# Redesigning an antibody against a chorismate mutase domain-containing protein

The target was a chorismate mutase domain-containing protein from Mycoplasmatota.

Target sequence: MQEIAQLRQSIDEIDKELQRLFIARMETVRSIADVKIAHDLSVYDRERELQVIAANLSRIAGSPYADYYKTFLETVMLLSKEYQKSIVRSAL

Starting antibody Fv, with VH and VL each numbered sequentially: VH: EVQLQQSGAELVRPGASVKLSCKASGYTFTDYYMHWVKQTPVHGLEWIGAIDPYDGDPVYNQKFKGKATLTADISSTTAYMELRSLTSEDSAVYFCISIIFSEGKAYWGQGTTLTVSS VL: DIVMTQSPSSLAVSAGEKVTLSCKSSQSLYLSNSKRNLLAWYQQKPGLSPTLLIYWASTRASGVPDRFTGSGSGTDFTLTITSVQAEDLAVYYCKQSLNSPTFGGGTKLEIK

This is the structural model for those sequences.
């Protein structure tokens, strides 16, 4: 069906932007890890993590997608912490 | 005030194991790595390893893998280093260190002297 | 491992003199994303634990007198002590923390 094919093309374009933004985010995470190396800091900051989650969810309060986005954000932050840990650990 | 208080001097026989402690106070224990360093007249200062107290994950100098085991107890804000299969080459002063750059300071424990003697 | 080479191994100077201590690393200590050289200087007075003097090559630690100055970048670093005081009697160590921290062999400073 042509209507489904057009919607799948729209998803494909959105996925390209998501990929670009994810890569940019991970590059920033690498820079954060290097700062943590210079300051001898643990990767983990649970209070900051909870603040980030709360701020992001408040911006989309009332969206039917808020719960889905929370899971997405938690996953992205988990990957960020894992990547930072690998970088900080390898510098030791 | 930040303080790293190390356990007292140890006199042990070859082949034994010993567990040294480092009690931290005056700062958030889980925010910073805890490092351990060995000092001898022959080799100077040698980094043994570090532990992230938040998740208990240690990283070791390759020279000390199999010799040293680093652990941390969050509830008592105490880091531990166990040295196994002791020989006279393990006789040294051992320091724990926490570096807090936001304060522009490094905190060293007072050192623990380990003497391995038959 | 990054090898840290300090020179001289020892020196003796009169109070009030200027001294310069050298520390060379086997590879650059510059971490580009943080824009810092991960080199520190420590002072160890007889019978005491080391204390931090300088970090990030040139930043004085809290409470360290102005007569202590760190300089250099990459692989070549210098600790300068202007107008040496009697209490500066110590061994001075450089340390890198770019990976698997290593220390130099130390420079023993004596006051005549």
């Amino acid at each position: 069906m042509q209507e489904i094919a057009q919607l799948r093309q729209s998803i494909d374009e959105i996925d390209k932007e998501l990929q670009r933004l994810f890569i940019a985010r991970m590059e920033t995470v690498r820079s954060i890890a290097d700062v943590k190396i210079a300051h001898d800091l643990s990767v983990y900051d649970r209070e900051r993590e909870l603040q980030v989650i709360a701020a992001n969810l408040s911006r989309i309060a009332g969206s039917p997608y808020a719960d889905y986005y929370k899971t997405f954000l938690e996953t992205v932050m988990l990957l960020s912490k894992e990547y930072q840990k690998s970088i900080v650990r390898s510098a030791l | 005030e930040v303080q790293l208080q190390q356990s007292g001097a140890e006199l042990v026989r070859p082949g034994a194991s010993v567990k040294l402690s480092c009690k931290a106070s005056g700062y958030t224990f889980t925010d910073y790595y805890m490092h351990w360093v060995k000092q001898t007249p022959v080799h100077g200062l040698e980094w043994i390893g570090a532990i992230d107290p938040y998740d208990g994950d240690p990283v070791y100098n390759q020279k000390f893998k199999g010799k040293a085991t680093l652990t941390a107890d969050i509830s008592s804000t105490t880091a531990y280093m166990e040295l196994r299969s002791l020989t006279s080459e393990d006789s040294a002063v051992y320091f724990c260190i926490s570096i807090i750059f936001s304060e522009g300071k490094a905190y060293w424990g007072q050192g623990t002297t380990l003497t391995v003697s038959s | 491992d990054i090898v840290m080479t300090q020179s001289p191994s020892s020196l003796a100077v009169s109070a009030g003199e200027k001294v310069t201590l050298s520390c060379k690393s086997s590879q650059s200590l510059y971490l580009s994303n943080s824009k810092r050289n991960l080199l520190a200087w420590y002072q160890q007075k007889p019978g005491l634990s080391p204390t931090l003097l300088i970090y990030w090559a040139s930043t004085r630690a809290s409470g360290v007198p102005d007569r202590f100055t760190g300089s250099g970048s990459g692989t070549d670093f210098t600790l300068t002590i202007t107008s040496v005081q009697a209490e500066d009697l110590a061994v001075y160590y450089c340390k890198q923390s770019l990976n698997s921290p290593t220390f130099g062999g130390g420079t023993k400073l004596e006051i005549k």

Every structure and outcome described here was predicted by computation, and none was measured in an assay.

Round 1. The opening swaps were VH aspartate 57 to leucine and VL leucine 31 to phenylalanine. VH Asp57, in CDR-H2, formed salt bridges with target Lys85 and Arg89, while VL Leu31, in CDR-L1, rested against target Asp34 and Ile37. Predicted binding was far weaker, and the starting design remained the baseline. The variant could not be placed reliably on the target. Removing a negative charge beside basic residues was a plausible cause, but so was the bulkier ring.

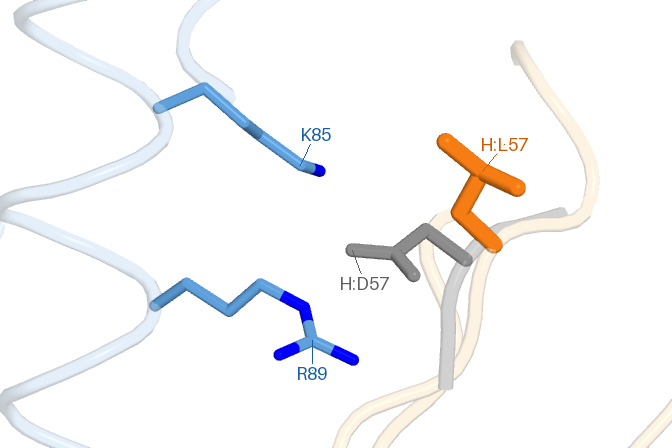
VH aspartate 57 to leucine, overlaid on the earlier pose near target Lys85 and Arg89, with the old side chain gray, the new one orange and target residues blue. These views use one predicted model apiece and draw its polar contacts as dashes; a bond that most other predictions lack is treated as absent in the text.

Round 2. VH tyrosine 33 to phenylalanine was paired with VL leucine 31 to aspartate. The CDR-H1 tyrosine lay against target Asp40, Leu41, Val88 and Leu92, and the leucine against Asp34 and Ile37. This design ranked much lower and was discarded. Again, no trustworthy binding position emerged. The new aspartate may have repelled target Asp34, although the pairing left the cause open.

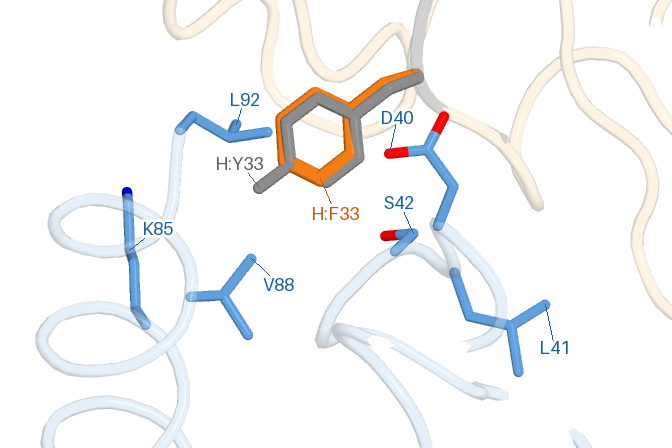
VH tyrosine 33 to phenylalanine, with target Asp40, Leu41, Ser42, Lys85, Val88 and Leu92.

Round 3. Next came VL asparagine 33 to glycine. This CDR-L1 asparagine touched target Ser31 and hydrogen-bonded to Asp34. The modelled interface improved, making this the new baseline. The glycine bonded to Asp34 through its backbone, and neighboring VL Ser34 gained contact with the same residue. Glycine's flexibility probably let the loop settle more comfortably against the target helix.

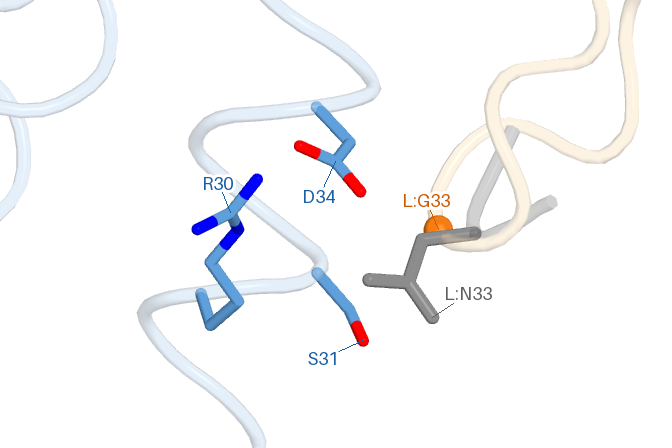
VL asparagine 33 to glycine, with target Arg30, Ser31 and Asp34.

Round 4. The swaps were VH phenylalanine 101 to tyrosine and VL serine 34 to alanine. The CDR-H3 phenylalanine met target Ala38 and His39, and the serine met Asp34 and Val35. Together they were predicted to improve binding, and both were kept. The tyrosine lay against His39 and Asp40, the alanine retained the serine's partners, and VH Asp52 gained packing against target Ser42. A more polar ring may have suited Asp40, or a methyl group Val35, but neither was tested alone.

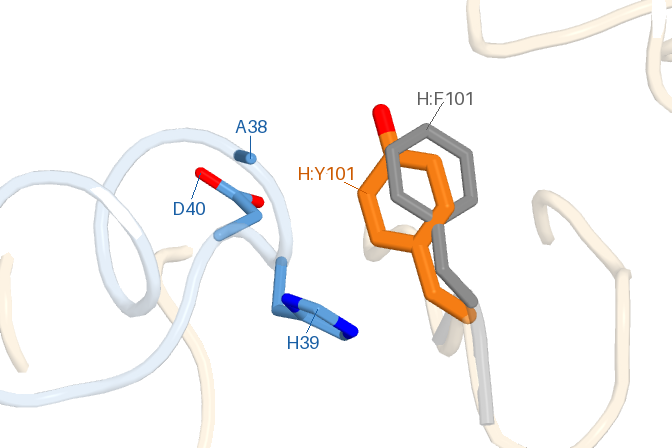
VH phenylalanine 101 to tyrosine, with target Ala38, His39 and Asp40.

Round 5. VH tyrosine 101 to tryptophan came with VL leucine 31 to lysine. The tyrosine contacted target His39 and Asp40, and the leucine still touched Asp34 and Ile37. The modelled interface deteriorated sharply, so neither swap survived. Yet the tryptophan added hydrogen bonds to the backbone of Ala38 and His39, and the lysine formed a salt bridge with Asp34. The lysine also lost Ile37, suggesting that hydrophobic packing may have mattered more than the new polar bonds.

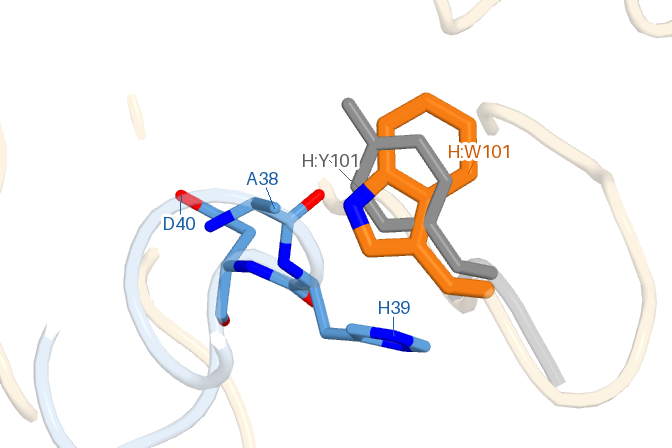
VH tyrosine 101 to tryptophan, with target Ala38, His39 and Asp40.

Round 6. VH tyrosine 33 to phenylalanine returned on its own. In this baseline, the tyrosine packed against target Asp40, Leu41, Val88 and Leu92, with hydrogen bonds to Lys85 and, backbone to backbone, Asp40. Predicted binding was essentially unchanged, and tyrosine stayed. Phenylalanine preserved the packing without those bonds, so the ring appeared to matter more than its hydroxyl. That pointed to VL Asp31 as the likelier problem in round 2.

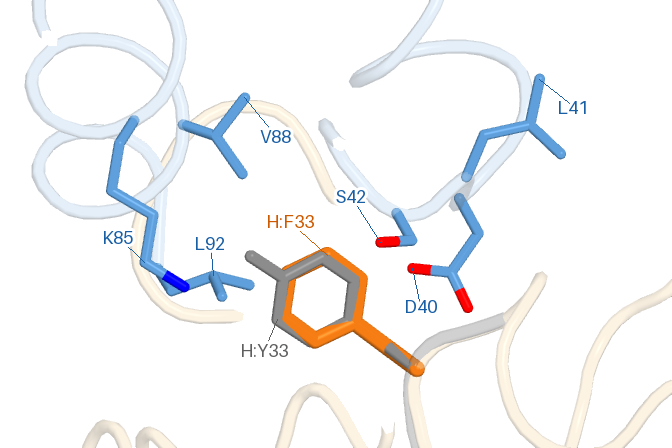
VH tyrosine 33 to phenylalanine, with target Asp40, Leu41, Ser42, Lys85, Val88 and Leu92.

Round 7. The lone swap was VH aspartate 55 to glycine, in CDR-H2. The aspartate packed against and hydrogen-bonded to target Tyr44, and formed a salt bridge with Lys85. The variant ranked far lower and was dropped. Glycine only grazed Tyr44, and although VH Asp52 picked up contact there, it lost its own bridge to Lys85. VH Asp57 also lost packing against Lys85, and VH Pro58 its bond to Arg89. Asp55 seemed to help hold the whole loop in place.

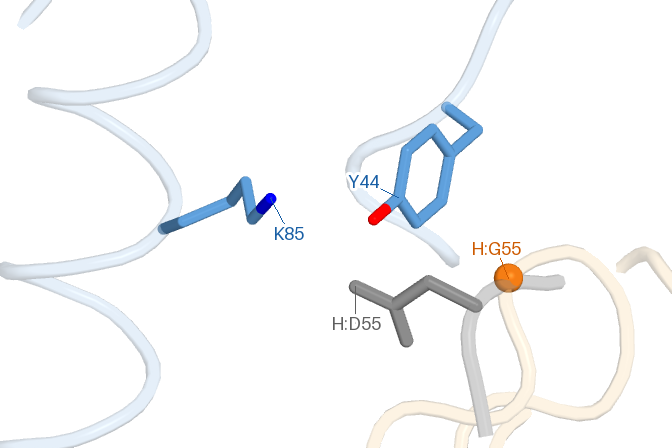
VH aspartate 55 to glycine, with target Tyr44 and Lys85.

Round 8. VH aspartate 52 to threonine altered the same loop, at a residue that hydrogen-bonded to target Ser42 and paired with Lys85. Predicted binding was weaker, leaving the baseline as it was. Threonine still touched Ser42 but made neither polar interaction. VH Asp55 also lost its bond to Tyr44, and VH Tyr33 its packing against Val88 and Leu92. A neutral, branched side chain apparently could not replace the carboxylate.

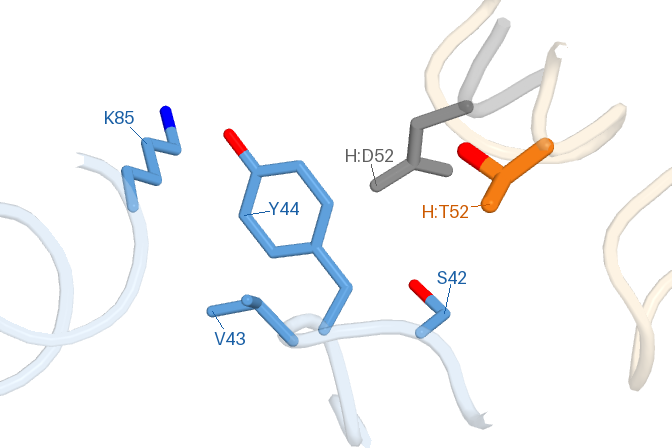
VH aspartate 52 to threonine, with target Ser42, Val43, Tyr44 and Lys85.

Round 9. This round combined VL arginine 36 to lysine with VL asparagine 99 to lysine. The CDR-L1 arginine just brushed target Ala38, and the CDR-L3 asparagine skimmed Ser90, Ala91 and Leu92. The design ranked about level with the baseline and was not adopted. Lys36 found no lasting partner and Lys99 stayed marginal, as might be expected at the rim of an interface. VH Tyr33 again lost Val88 and Leu92, with no evident net cost.

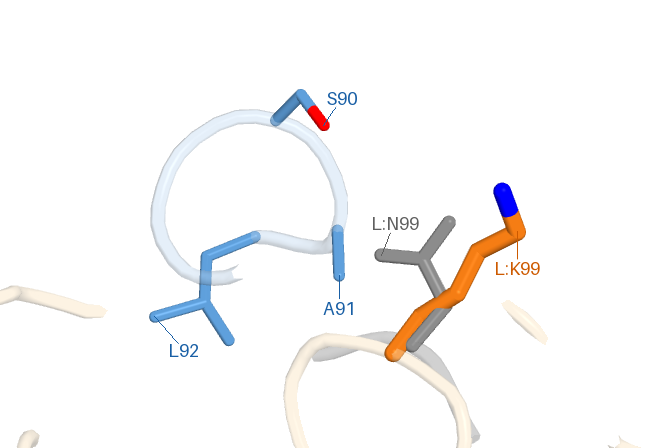
VL asparagine 99 to lysine, with target Ser90, Ala91 and Leu92.

Round 10. VH alanine 50 to leucine was tried with VH aspartate 55 to alanine. The CDR-H2 alanine scarcely reached target Leu92, while the aspartate engaged Tyr44 and Lys85. The pair was predicted to impair binding and was set aside. Leucine did pack against Leu92, but Ala55 kept only its packing with Tyr44. VH Tyr33 shifted from Val88 and Leu92 toward Ser42, and VH Asp31 lost its backbone bond to Ser42. Given round 7, the missing carboxylate was the likelier cause.

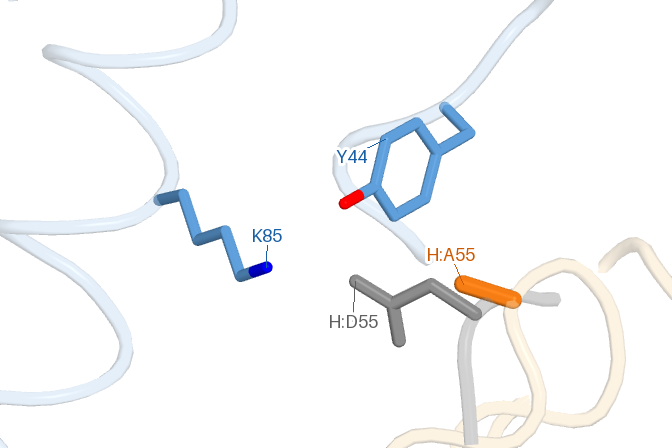
VH aspartate 55 to alanine, with target Tyr44 and Lys85.

Round 11. Here the swaps were VH proline 58 to isoleucine and VL serine 32 to glycine. The CDR-H2 proline's backbone hydrogen-bonded to target Arg89, and the CDR-L1 serine lightly touched Asp34. The modelled interface deteriorated, and the baseline stood. Isoleucine lost the Arg89 bond, glycine remained peripheral, and VL Ala34 lost contact with target Val35. Proline's rigidity may have positioned the backbone for Arg89, though a looser CDR-L1 could also have contributed.

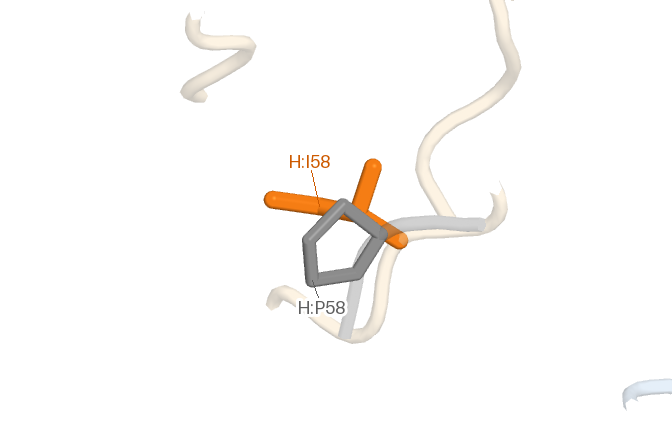
VH proline 58 to isoleucine, with no target residue near enough to be drawn.

Round 12. VL leucine 31 to tyrosine accompanied VL leucine 38 to isoleucine. Both sat in CDR-L1, the first against target Asp34 and Ile37 and the second against Ala38. Predicted binding was much weaker, and both leucines were retained. With no dependable model of the complex, the contacts offered no explanation. Every replacement of VL Leu31 had now accompanied a large drop, hinting at a snug fit, although none had been tested alone.

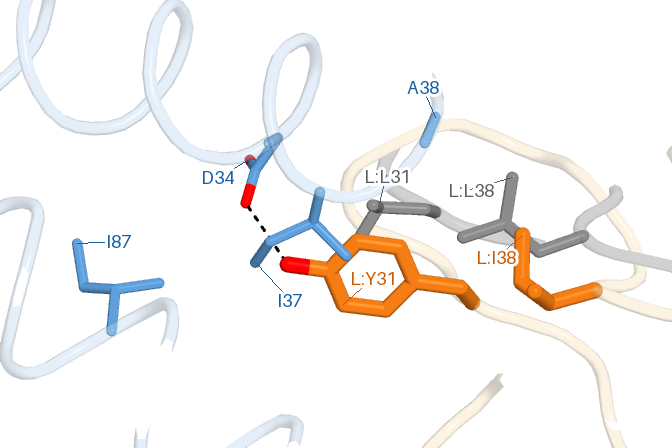
VL leucine 31 to tyrosine and VL leucine 38 to isoleucine, with target Asp34, Ile37, Ala38 and Ile87.

Round 13. VH aspartate 31 to serine was combined with VH valine 59 to isoleucine. The CDR-H1 aspartate bonded backbone to backbone with target Ser42, and the CDR-H2 valine lay against Arg89 and Leu92. The ranking hardly moved, so the baseline was retained. Both replacements reproduced the old contacts, consistent with a backbone bond needing no particular side chain and isoleucine being much like valine.

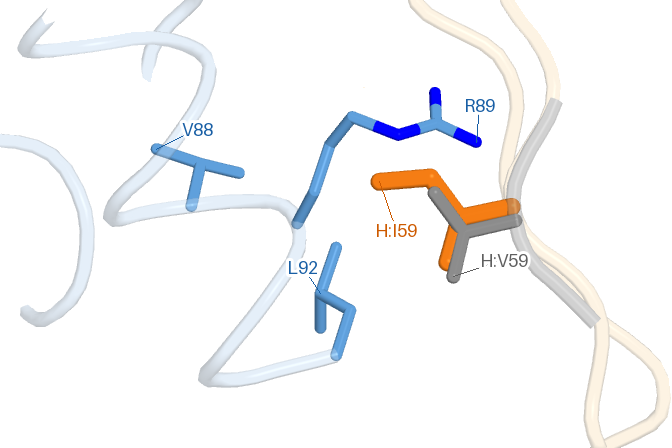
VH valine 59 to isoleucine, with target Val88, Arg89 and Leu92.

Round 14. VH aspartate 31 to alanine came with VL serine 100 to glycine. The aspartate made its backbone bond to target Ser42, while the CDR-L3 serine bonded to the backbones of Ala91 and Leu92. Predicted binding was stronger, and both swaps entered the baseline. The Ser42 and Ala91 bonds persisted, but the Leu92 bond disappeared. These contacts did not explain the gain, and neither swap could be credited separately.

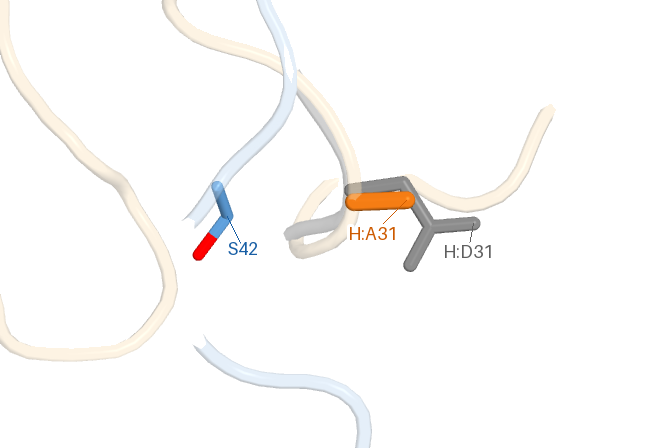
VH aspartate 31 to alanine, with target Ser42.

Round 15. Both swaps fell in CDR-H3: VH isoleucine 99 to asparagine and VH lysine 105 to histidine. The isoleucine made glancing contact with target His39 and Asp40, and the lysine had no consistent partner. The variant ranked higher and became the baseline. Asparagine packed against Asp40 and hydrogen-bonded to it, while VH Tyr101 gave up packing against Ala38 and Asp40. An amide plausibly suited that acidic residue better than a hydrocarbon did, though the histidine, also without steady target contact, may have helped indirectly.

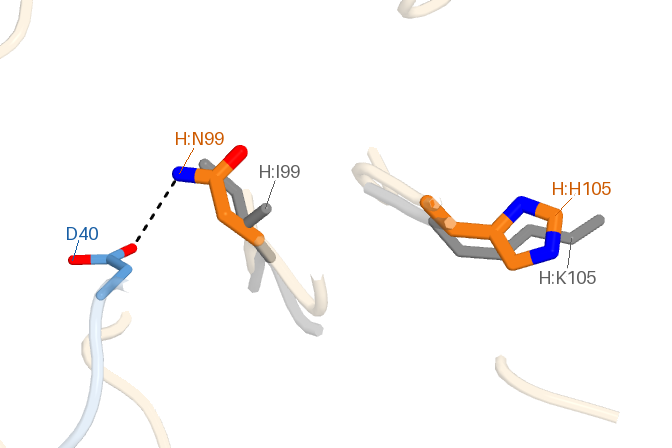
VH isoleucine 99 to asparagine and VH lysine 105 to histidine, with target Asp40.

The round 15 design was the best overall, ranking far above the start with a confidently modelled interface. It carried VH Ala31, Asn99, Tyr101 and His105, together with VL Gly33, Ala34 and Gly100.

Final sequence: VH: EVQLQQSGAELVRPGASVKLSCKASGYTFTAYYMHWVKQTPVHGLEWIGAIDPYDGDPVYNQKFKGKATLTADISSTTAYMELRSLTSEDSAVYFCISNIYSEGHAYWGQGTTLTVSS VL: DIVMTQSPSSLAVSAGEKVTLSCKSSQSLYLSGAKRNLLAWYQQKPGLSPTLLIYWASTRASGVPDRFTGSGSGTDFTLTITSVQAEDLAVYYCKQSLNGPTFGGGTKLEIK

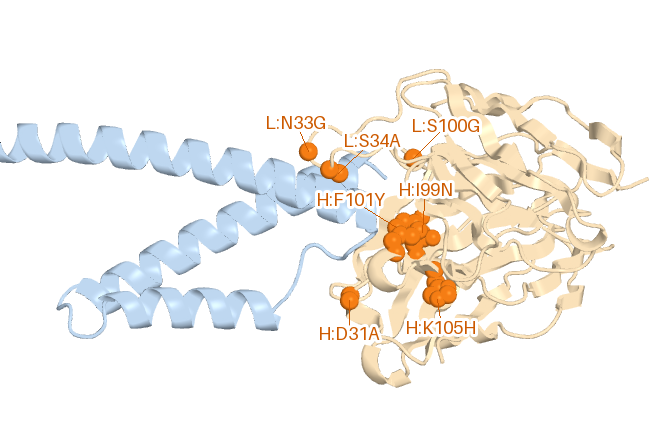
The final complex, with the target pale blue, the binder pale orange and side chains that differ from the start as orange spheres.

Against this target, the predictions favored an acidic CDR-H2, with VH Asp52, Asp55 and Asp57 gathered around target Lys85. These also engaged Ser42, Tyr44 and Arg89, respectively, with VH Pro58 adding a backbone bond to Arg89. Target Asp40 appeared to suit hydrogen-bonding partners such as VH His35 and Asn99. Aromatic rings covered nearby surfaces: VH Tyr33, where phenylalanine also served, lay over Leu41, Val88 and Leu92, while VH Tyr101 and VL Trp56 met His39.

Along the target helix from Asp34 to Ala38, the favored design used leucines at VL 31 and 38 and small residues at VL 33 and 34. Small side chains also sufficed at VH 31 and VL 100, where the backbone did the bonding. The predictions argued against neutralizing the CDR-H2 aspartates and, less directly, against replacing VH Pro58 or putting aromatic or charged residues at VL 31.